Antibody substitutions against a Ner winged helix-turn-helix domain

The binder, an antibody Fv, covered a surface made of several helices and two loop regions, one near the N-terminus and one beyond the helical core. This surface belongs to a Ner winged helix-turn-helix DNA-binding domain-containing protein from Methylobrevis pamukkalensis. Nothing here was measured experimentally: the structures and the effects on binding were all computed.

Target sequence: MVDMQTKTLTPQIPEKPAERRAWIKFQLELRGTTFTGLAAELGVTLQAVSNTAFGRPNNRVEARLAQEIGVPQAALFSEHFDSNGQRIRALSARRRHVTPSTPTHNVEFPEAC

Starting design: VH: EVQLVESGGGLVQPKGSLKLSCAASGFTLSLYGMNWVRQAPGKGLEWVARIWDKLFNYVTYYADSVKDRFTISRDDSQSMLYLQMNNLKTEDTAMYYCVRYGSSYWGQGTSVTVSS VL: DIQMTQSPASLSASVGETVTITCRASGNINDKLAWFQQKQGKSPQLLVYNADLLQDGVPSRFSGSGSGTQYSLKINSLQPEDFGSYYCQHNDDESSTFGGGTKLEIK

Here is the predicted structure of the unmutated complex.
């Protein structure tokens, strides 16, 4: 039953990093693509795509993953956005792992419409 | 090949009603949010409504200009998107497009004319 | 809601020229901006999403740029098939807003 009075998106996207990455991989496969395919199209490494799916900030790769799945980027990687939908440029005290030399871009690239 | 085909447009009098349909093929409709976008003759594009998929509980949103008069709905089992338009006004005259979220895929449009 | 102001409303240019179309948002949209081309009598086609990501199949002479509230679409080496109307769009979870459009005509 669709609740037309509800304004808030309530995604059923796994929040735990490993579960979310597996879920993303599955969603891409349903649509006929792969991490390897997207990495080639974006000109990045497979590890960059896989790490982004795990939660490492990467605005460009996040936007492409969201586009392929058909969800808003802020819904897919909500930990990278504040309550106003603005991208958080720096995670506060702790990163999951020390990021490689690839910088996290400070500007969001959400999927259009 | 992804295809979106709108139908149900036509001539209708002010305060009348019309229901538009959009048949989706070449992709699994239930995985995507969907939009209606309209374009009045000689004018620009105007977003009308959105319905999200099951992942987002089928939540709907409307432009202020159509709120409480238009209802977007979907039937994923039939791969159909709908727009019920009630209490139509002359300013609702436009080409109506069915658009998949992400905006890569648009239908060809169906024409609605609201005239006395 | 965010308002999108697109300029110019019309533009005349010759084949081979470089043109730039701009959109200004009423608030920071964090690159949540797309560009579309619409040829006479046809549905719009996506050119650029997320401000600067080129849609598959779009010629590389098209490019998007900008950040915050100011965004641009640049068309290098204009070709005959590039004439038509162009629209920017801001999209969020609950709504979408188009710019007023730019009609690009051959000089």
């Amino acid at each position: 039953m669709v609740d037309m009075q509800t304004k808030t998106l309530t995604p059923q996207i796994p929040e735990k990093p490993a579960e979310r990455r597996a879920w993303i991989k599955f969603q891409l496969e349903l649509r006929g693509t792969t991490f390897t395919g997207l990495a080639a199209e974006l000109g990045v490494t497979l590890q960059a795509v896989s790490n982004t799916a795990f939660g490492r900030p990467n605005n460009r790769v996040e936007a492409r993953l969201a586009q392929e799945i058909g969800v808003p980027q802020a819904a897919l990687f909500s930990e990278h956005f504040d309550s106003n939908g603005q991208r958080i440029r720096a995670l506060s005290a702790r990163r999951r792992h020390v990021t490689p030399s690839t910088p996290t871009h400070n500007v969001e690239f959400p999927e259009a419409c | 090949e992804v295809q979106l085909v709108e139908s149900g447009g036509g001539l209708v009098q002010p305060k009348g009603s019309l229901k538009l349909s959009c048949a989706a093929s070449g992709f699994t409709l239930s995985l995507y949010g969907m939009n209606w976008v309209r374009q009045a003759p000689g004018k620009g594009l105007e977003w009308v409504a959105r319905i999200w998929d099951k992942l987002f509980n089928y939540v709907t949103y409307y432009a202020d200009s159509v709120k409480d008069r238009f209802t977007i709905s979907r039937d994923d089992s039939q791969s159909m998107l709908y727009l019920q338009m009630n209490n139509l006004k002359t300013e609702d005259t436009a080409m109506y497009y069915c658009v998949r979220y992400g905006s890569s895929y648009w239908g060809q449009g169906t024409s609605v004319t609201v005239s006395s | 809601d965010i308002q999108m102001t697109q300029s110019p409303a019309s533009l005349s240019a010759s084949v081979g020229e470089t043109v730039t179309i701009t959109c200004r948002a009423s608030g920071n949209i964090n690159d949540k901006l797309a560009w579309f081309q619409q040829k006479q009598g046809k549905s719009p086609q996506l050119l650029v999403y997320n401000a600067d990501l080129l849609q598959d199949g779009v010629p590389s002479r098209f490019s998007g740029s900008g950040s915050g509230t100011q965004y641009s679409l640049k068309i290098n080496s204009l070709q005959p098939e590039d004439f038509g109307s162009y629209y920017c769009q801001h999209n969020d979870d609950e709504s979408s807003t188009f710019g007023g459009g730019t009609k690009l005509e051959i000089k």

Numbering is sequential along each chain shown. Binder residues carry VH or VL, and residues without a chain label belong to the target.

At the start, VH CDR-H2 lay on a largely nonpolar patch that included L9, P11, I13, W23, V71, P72 and A75. CDR-H1 met R31, and CDR-H3 met G70 and V71. VL CDR-L2 and its neighboring framework followed the helix carrying R60, A63 and Q67, while CDR-L1 reached G85 and Q86.

Step 1. VH V59->Q was predicted to bind much more weakly than the starting design. The CDR-H2 valine had only grazed T6, K7 and T8, and the glutamine variant could not be placed reliably on the target. Such slight contacts did not explain so large a loss. The starting design remained the running best.

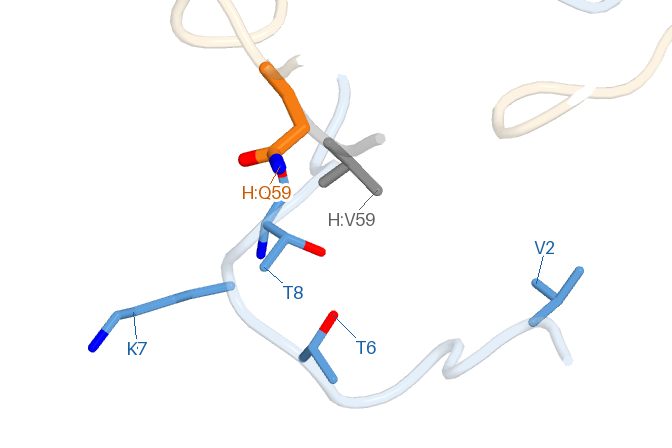
VH V59->Q near target T6, K7 and T8, with the old side chain in gray, the new one in orange and target residues in blue. These views use one predicted model apiece and draw its polar contacts as dashes; the text goes by what most predictions agree on, which may be fewer bonds.

Step 2. With VL N50->I, predicted affinity decreased sharply. The CDR-L2 asparagine had rested against A63, whereas the variant had no dependable binding position. Isoleucine might seem a natural partner for alanine, but its branching close to the backbone may have fitted poorly against this helix. The substitution was dropped.

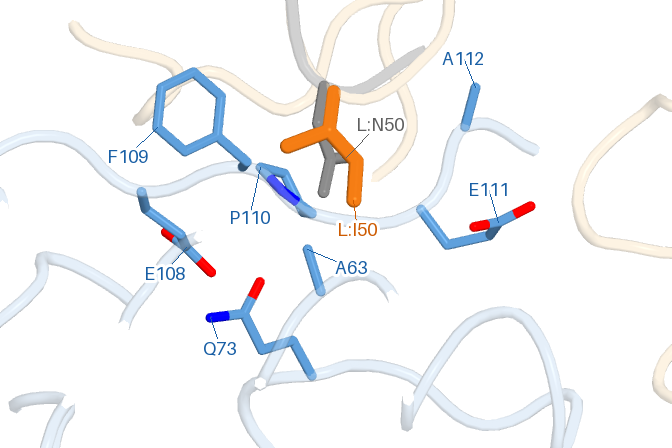
VL N50->I laid onto the earlier design's pose, near target A63 and Q73.

Step 3. VH Y101->E caused a large decrease in predicted affinity. The CDR-H3 tyrosine had covered G70 and V71, and no convincing complex emerged with glutamate. A broad ring can lie over the backbone that a glycine leaves exposed, while a carboxylate probably paid to shed water there without finding a partner. Tyrosine stayed.

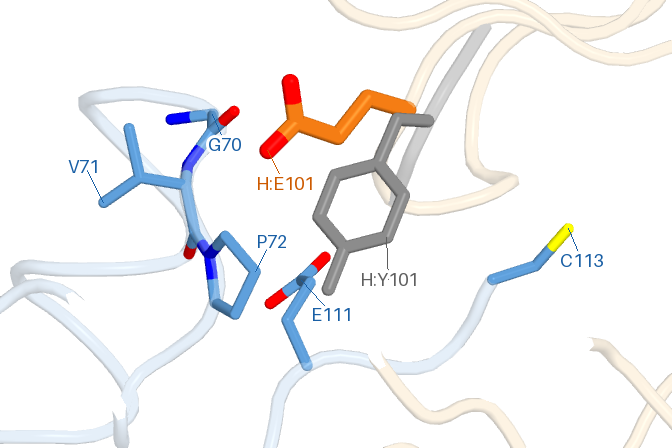
VH Y101->E laid onto the earlier design's pose, near target G70, V71 and P72.

Step 4. VL E94->Q was predicted to bind more tightly. The CDR-L3 glutamate had made no consistent contact, and glutamine only brushed K7 and T8, but the binder shifted on the target. VH L55 gained a backbone-to-backbone hydrogen bond with Q12, VH Y101 reached P72, and VL D52 formed a salt bridge with R60 as VL L53 lost its packing there. The benefit probably came from this resettling more than from the glutamine's own contacts. This became the running best.

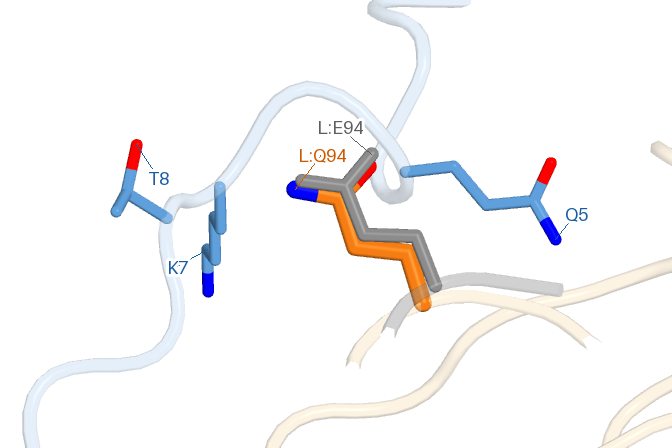
VL E94->Q beside target Q5, K7 and T8.

Step 5. VL N30->Q left predicted affinity essentially unchanged. In CDR-L1, asparagine had hydrogen-bonded to Q86 and the backbone of G85. The longer glutamine still lay against Q86 but bonded to the backbone of R87 instead, and VL N28 lost its hold on Q86. The target loop apparently accepted either amide, and asparagine was retained.

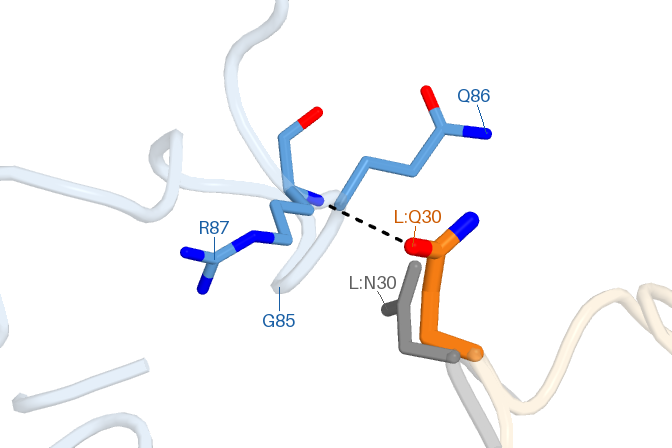
VL N30->Q beside target G85, Q86 and R87.

Step 6. VL N50->Y was predicted to bind far more weakly than the running best. The asparagine's contact with A63 gave way to a complex that could not be modelled with confidence. Together with step 2, this suggested that the site had little tolerance for bulkier, more hydrophobic side chains. The variant was set aside.

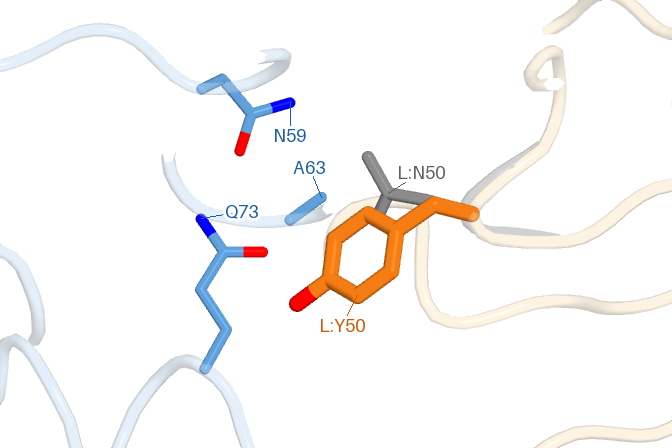
VL N50->Y laid onto the earlier design's pose, near target N59, A63 and Q73.

Step 7. Predicted affinity decreased steeply with VH Y32->V / VH F56->Y. VH Y32 had hydrogen-bonded to R31 and packed against R31 and G70, while VH F56 had nestled among L9, P11, V71, P72 and A75. The variant's placement was uncertain. Valine removed both a ring and a hydroxyl, and tyrosine added a hydroxyl at a nonpolar site, so either could have been responsible. Neither was kept.

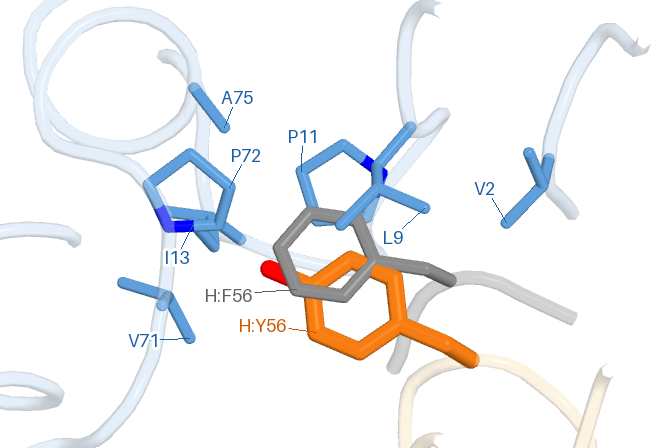
VH F56->Y with target L9, P11, V71, P72 and A75.

Step 8. VH F56->L / VL D93->V was also predicted to bind much more weakly. The phenylalanine had filled the nonpolar patch, and the CDR-L3 aspartate had touched its edge at L9 and P72. No reliable arrangement was found for the pair. Leucine may have filled the patch less well than a flat ring, but its effect could not be separated from that of valine. Both were discarded.

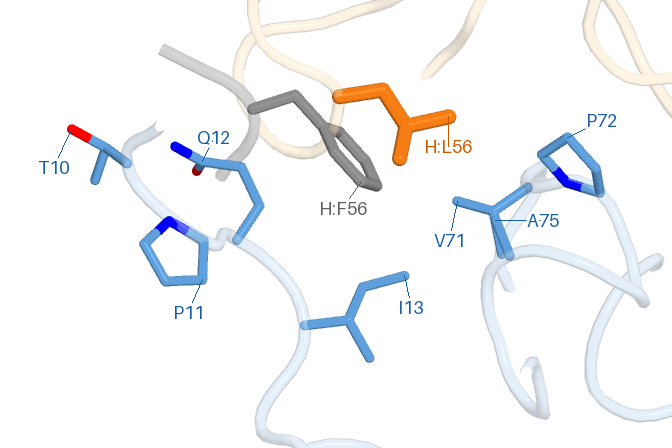
VH F56->L with target P11, I13, V71, P72 and A75.

Step 9. For VL L53->T, predicted affinity decreased. The CDR-L2 leucine had lightly touched L42, R60, A63 and R64, and the shorter threonine made no lasting contact. The salt bridge from VL D52 to R60 disappeared, as did a hydrogen bond from VH Y61 to the backbone of K7. Leucine may therefore have helped to seat the binder despite its light touch, and it was retained.

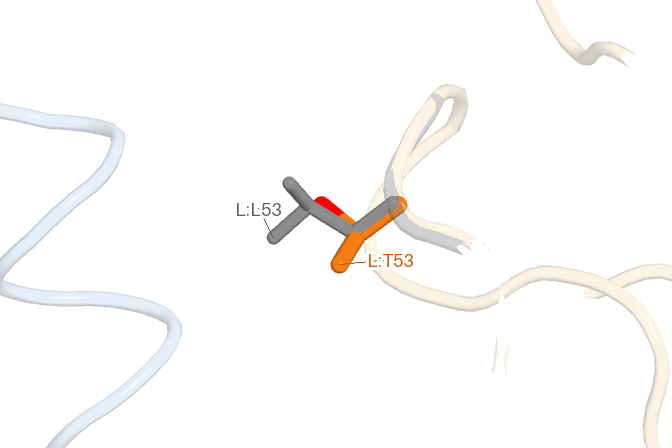
VL L53->T with the old binder laid onto the new pose and no target residue close enough to be drawn.

Step 10. VL Y49->F / VL D93->E increased predicted affinity. The framework ring still packed against R64 and Q67, and the lengthened acid still met L9 and P72, although the binder shifted. With the same partners on both sides, the contacts alone did not reveal which substitution mattered. Both were carried into the new running best.

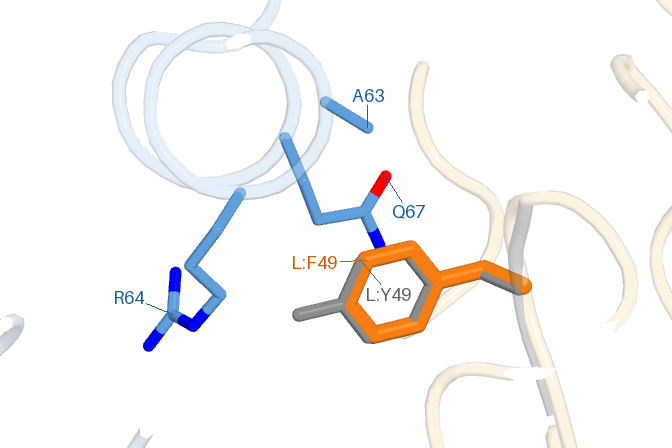
VL Y49->F against target A63, R64 and Q67.

Step 11. The reversal VL F49->Y was predicted to bind more weakly. The ring stayed on R64 and Q67, but the binder moved, losing the VL D52 salt bridge to R60 and the VH Y61 bond to K7. Because VL E93 remained, this isolated a preference for phenylalanine, perhaps because a hydroxyl disturbed the seating along the helix. The running best kept VL F49.

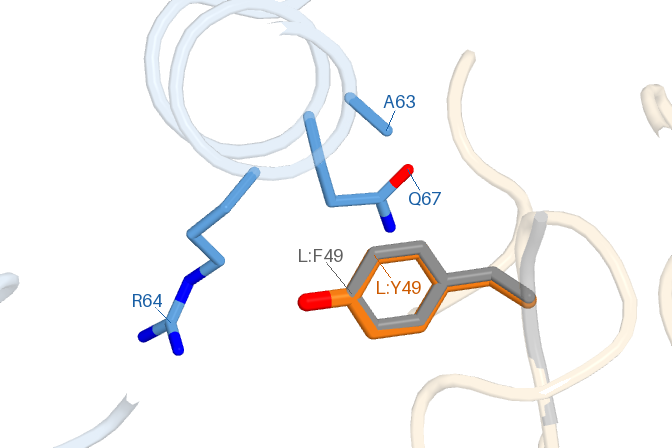
VL F49->Y against target A63, R64 and Q67.

Step 12. With VH D53->N, the design was predicted to bind more tightly. Neither residue at this CDR-H2 position made steady contact with the target, though the binder shifted again. Removing the charge may have altered the loop carrying VH L55 and VH F56, but direct contacts offered no explanation. The variant became the running best.

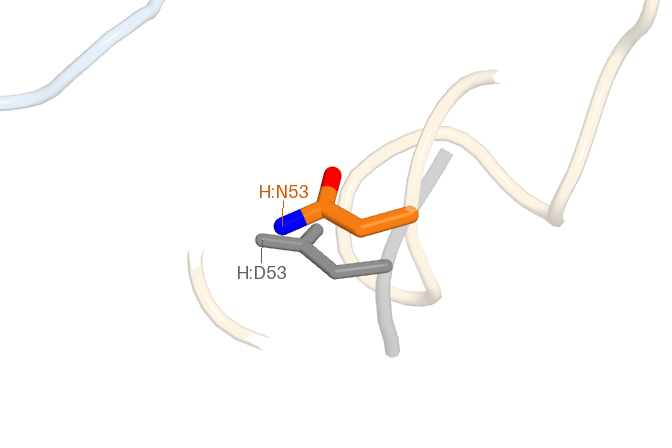
VH D53->N, with no target residue close enough to be drawn.

Step 13. VH V59->Q, repeated on this later design, made no appreciable difference to predicted affinity. Valine had no persistent contact here, and glutamine reached L9 without evident benefit. The contrast with step 1 suggested that tolerance at this position depended on the rest of the binder. Valine stayed.

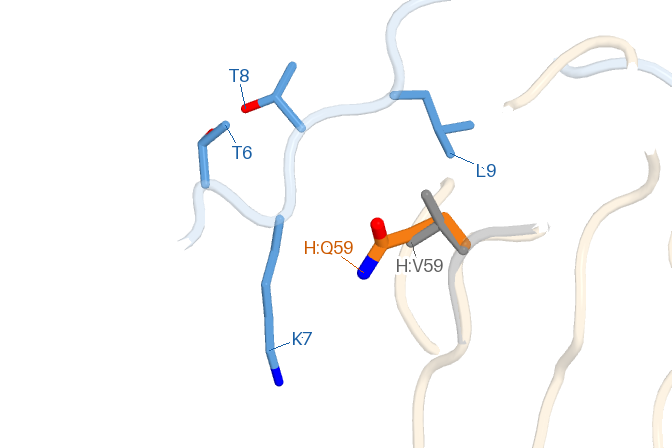
VH V59->Q near target T6, K7, T8 and L9.

Step 14. VH L31->N / VH Y32->F brought a large decrease in predicted affinity. In CDR-H1, asparagine kept the packing and backbone hydrogen bond with R31 but lost leucine's contact with L30. Phenylalanine still covered G70 but lost tyrosine's hydrogen bond and packing with R31. A looser grip on R31 was a plausible cause, though neither substitution was tested alone. Both were dropped.

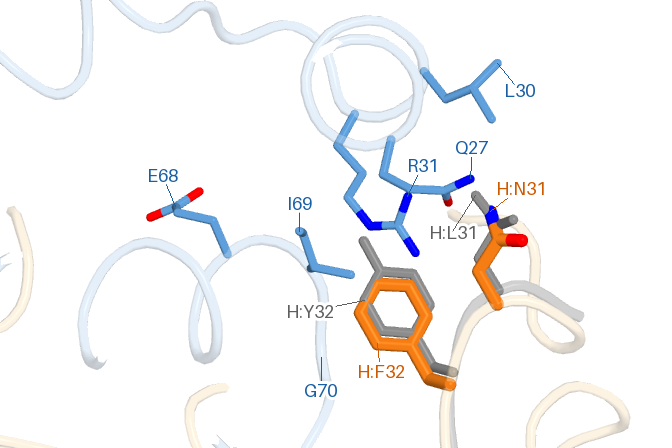
VH L31->N / VH Y32->F near target L30, R31 and G70.

Step 15. VH L31->M / VH W52->Y was predicted to bind more tightly. Methionine preserved the packing and backbone bond with R31, and tyrosine took over tryptophan's contacts with L9 and P72. The L30 contact was lost here too, so it appeared dispensable. No new partner explained the gain, and neither substitution could be credited alone. Both were kept.

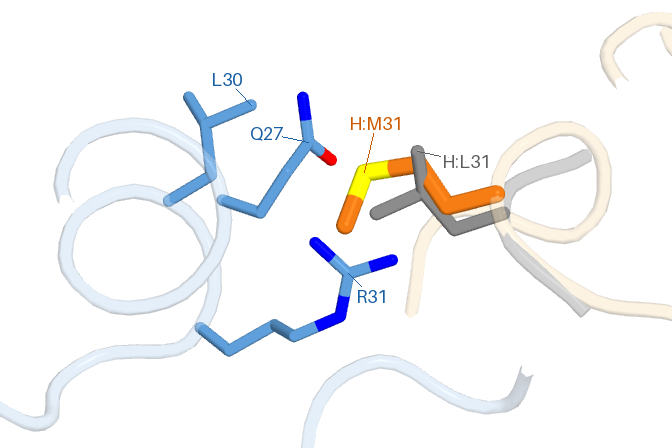
VH L31->M beside target Q27, L30 and R31.

The step 15 design was the best overall and was predicted to bind much more tightly than the start, with a confidently modelled interface. It carried VH L31->M / VH W52->Y / VH D53->N and VL Y49->F / VL D93->E / VL E94->Q.

Final design: VH: EVQLVESGGGLVQPKGSLKLSCAASGFTLSMYGMNWVRQAPGKGLEWVARIYNKLFNYVTYYADSVKDRFTISRDDSQSMLYLQMNNLKTEDTAMYYCVRYGSSYWGQGTSVTVSS VL: DIQMTQSPASLSASVGETVTITCRASGNINDKLAWFQQKQGKSPQLLVFNADLLQDGVPSRFSGSGSGTQYSLKINSLQPEDFGSYYCQHNDEQSSTFGGGTKLEIK

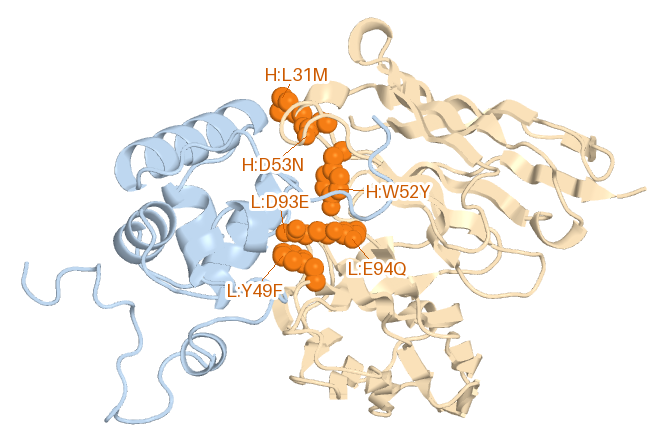
The final complex, with the target in pale blue, the binder in pale orange and side chains that differ from the start as orange spheres.

The predictions favored nonpolar and aromatic cover over the patch around L9, P11, V71 and P72, supplied by VH Y52, VH L55, VH F56 and VH Y101. At R31, they favored a long nonpolar side chain at VH 31 beside a hydrogen-bonding tyrosine at VH 32. The helix from R60 to Q67 suited phenylalanine at VL 49, a small amide at VL 50, leucine at VL 53 and the VL D52 salt bridge. Polar groups held the flanking loops: VH N57 bonded to T10 and Q12, VH Y61 and VL Q94 to the backbone of K7, and either amide at VL 30 served the loop around Q86. Neutral amides were preferred to acids at VH 53 and VL 94.

The predictions disfavored an acid at VH 101, bulky hydrophobic residues at VL 50, a hydroxyl on the VL 49 ring and threonine at VL 53. Every variant that replaced VH Y32 or VH F56 was also predicted to bind much more weakly, although each carried a second substitution.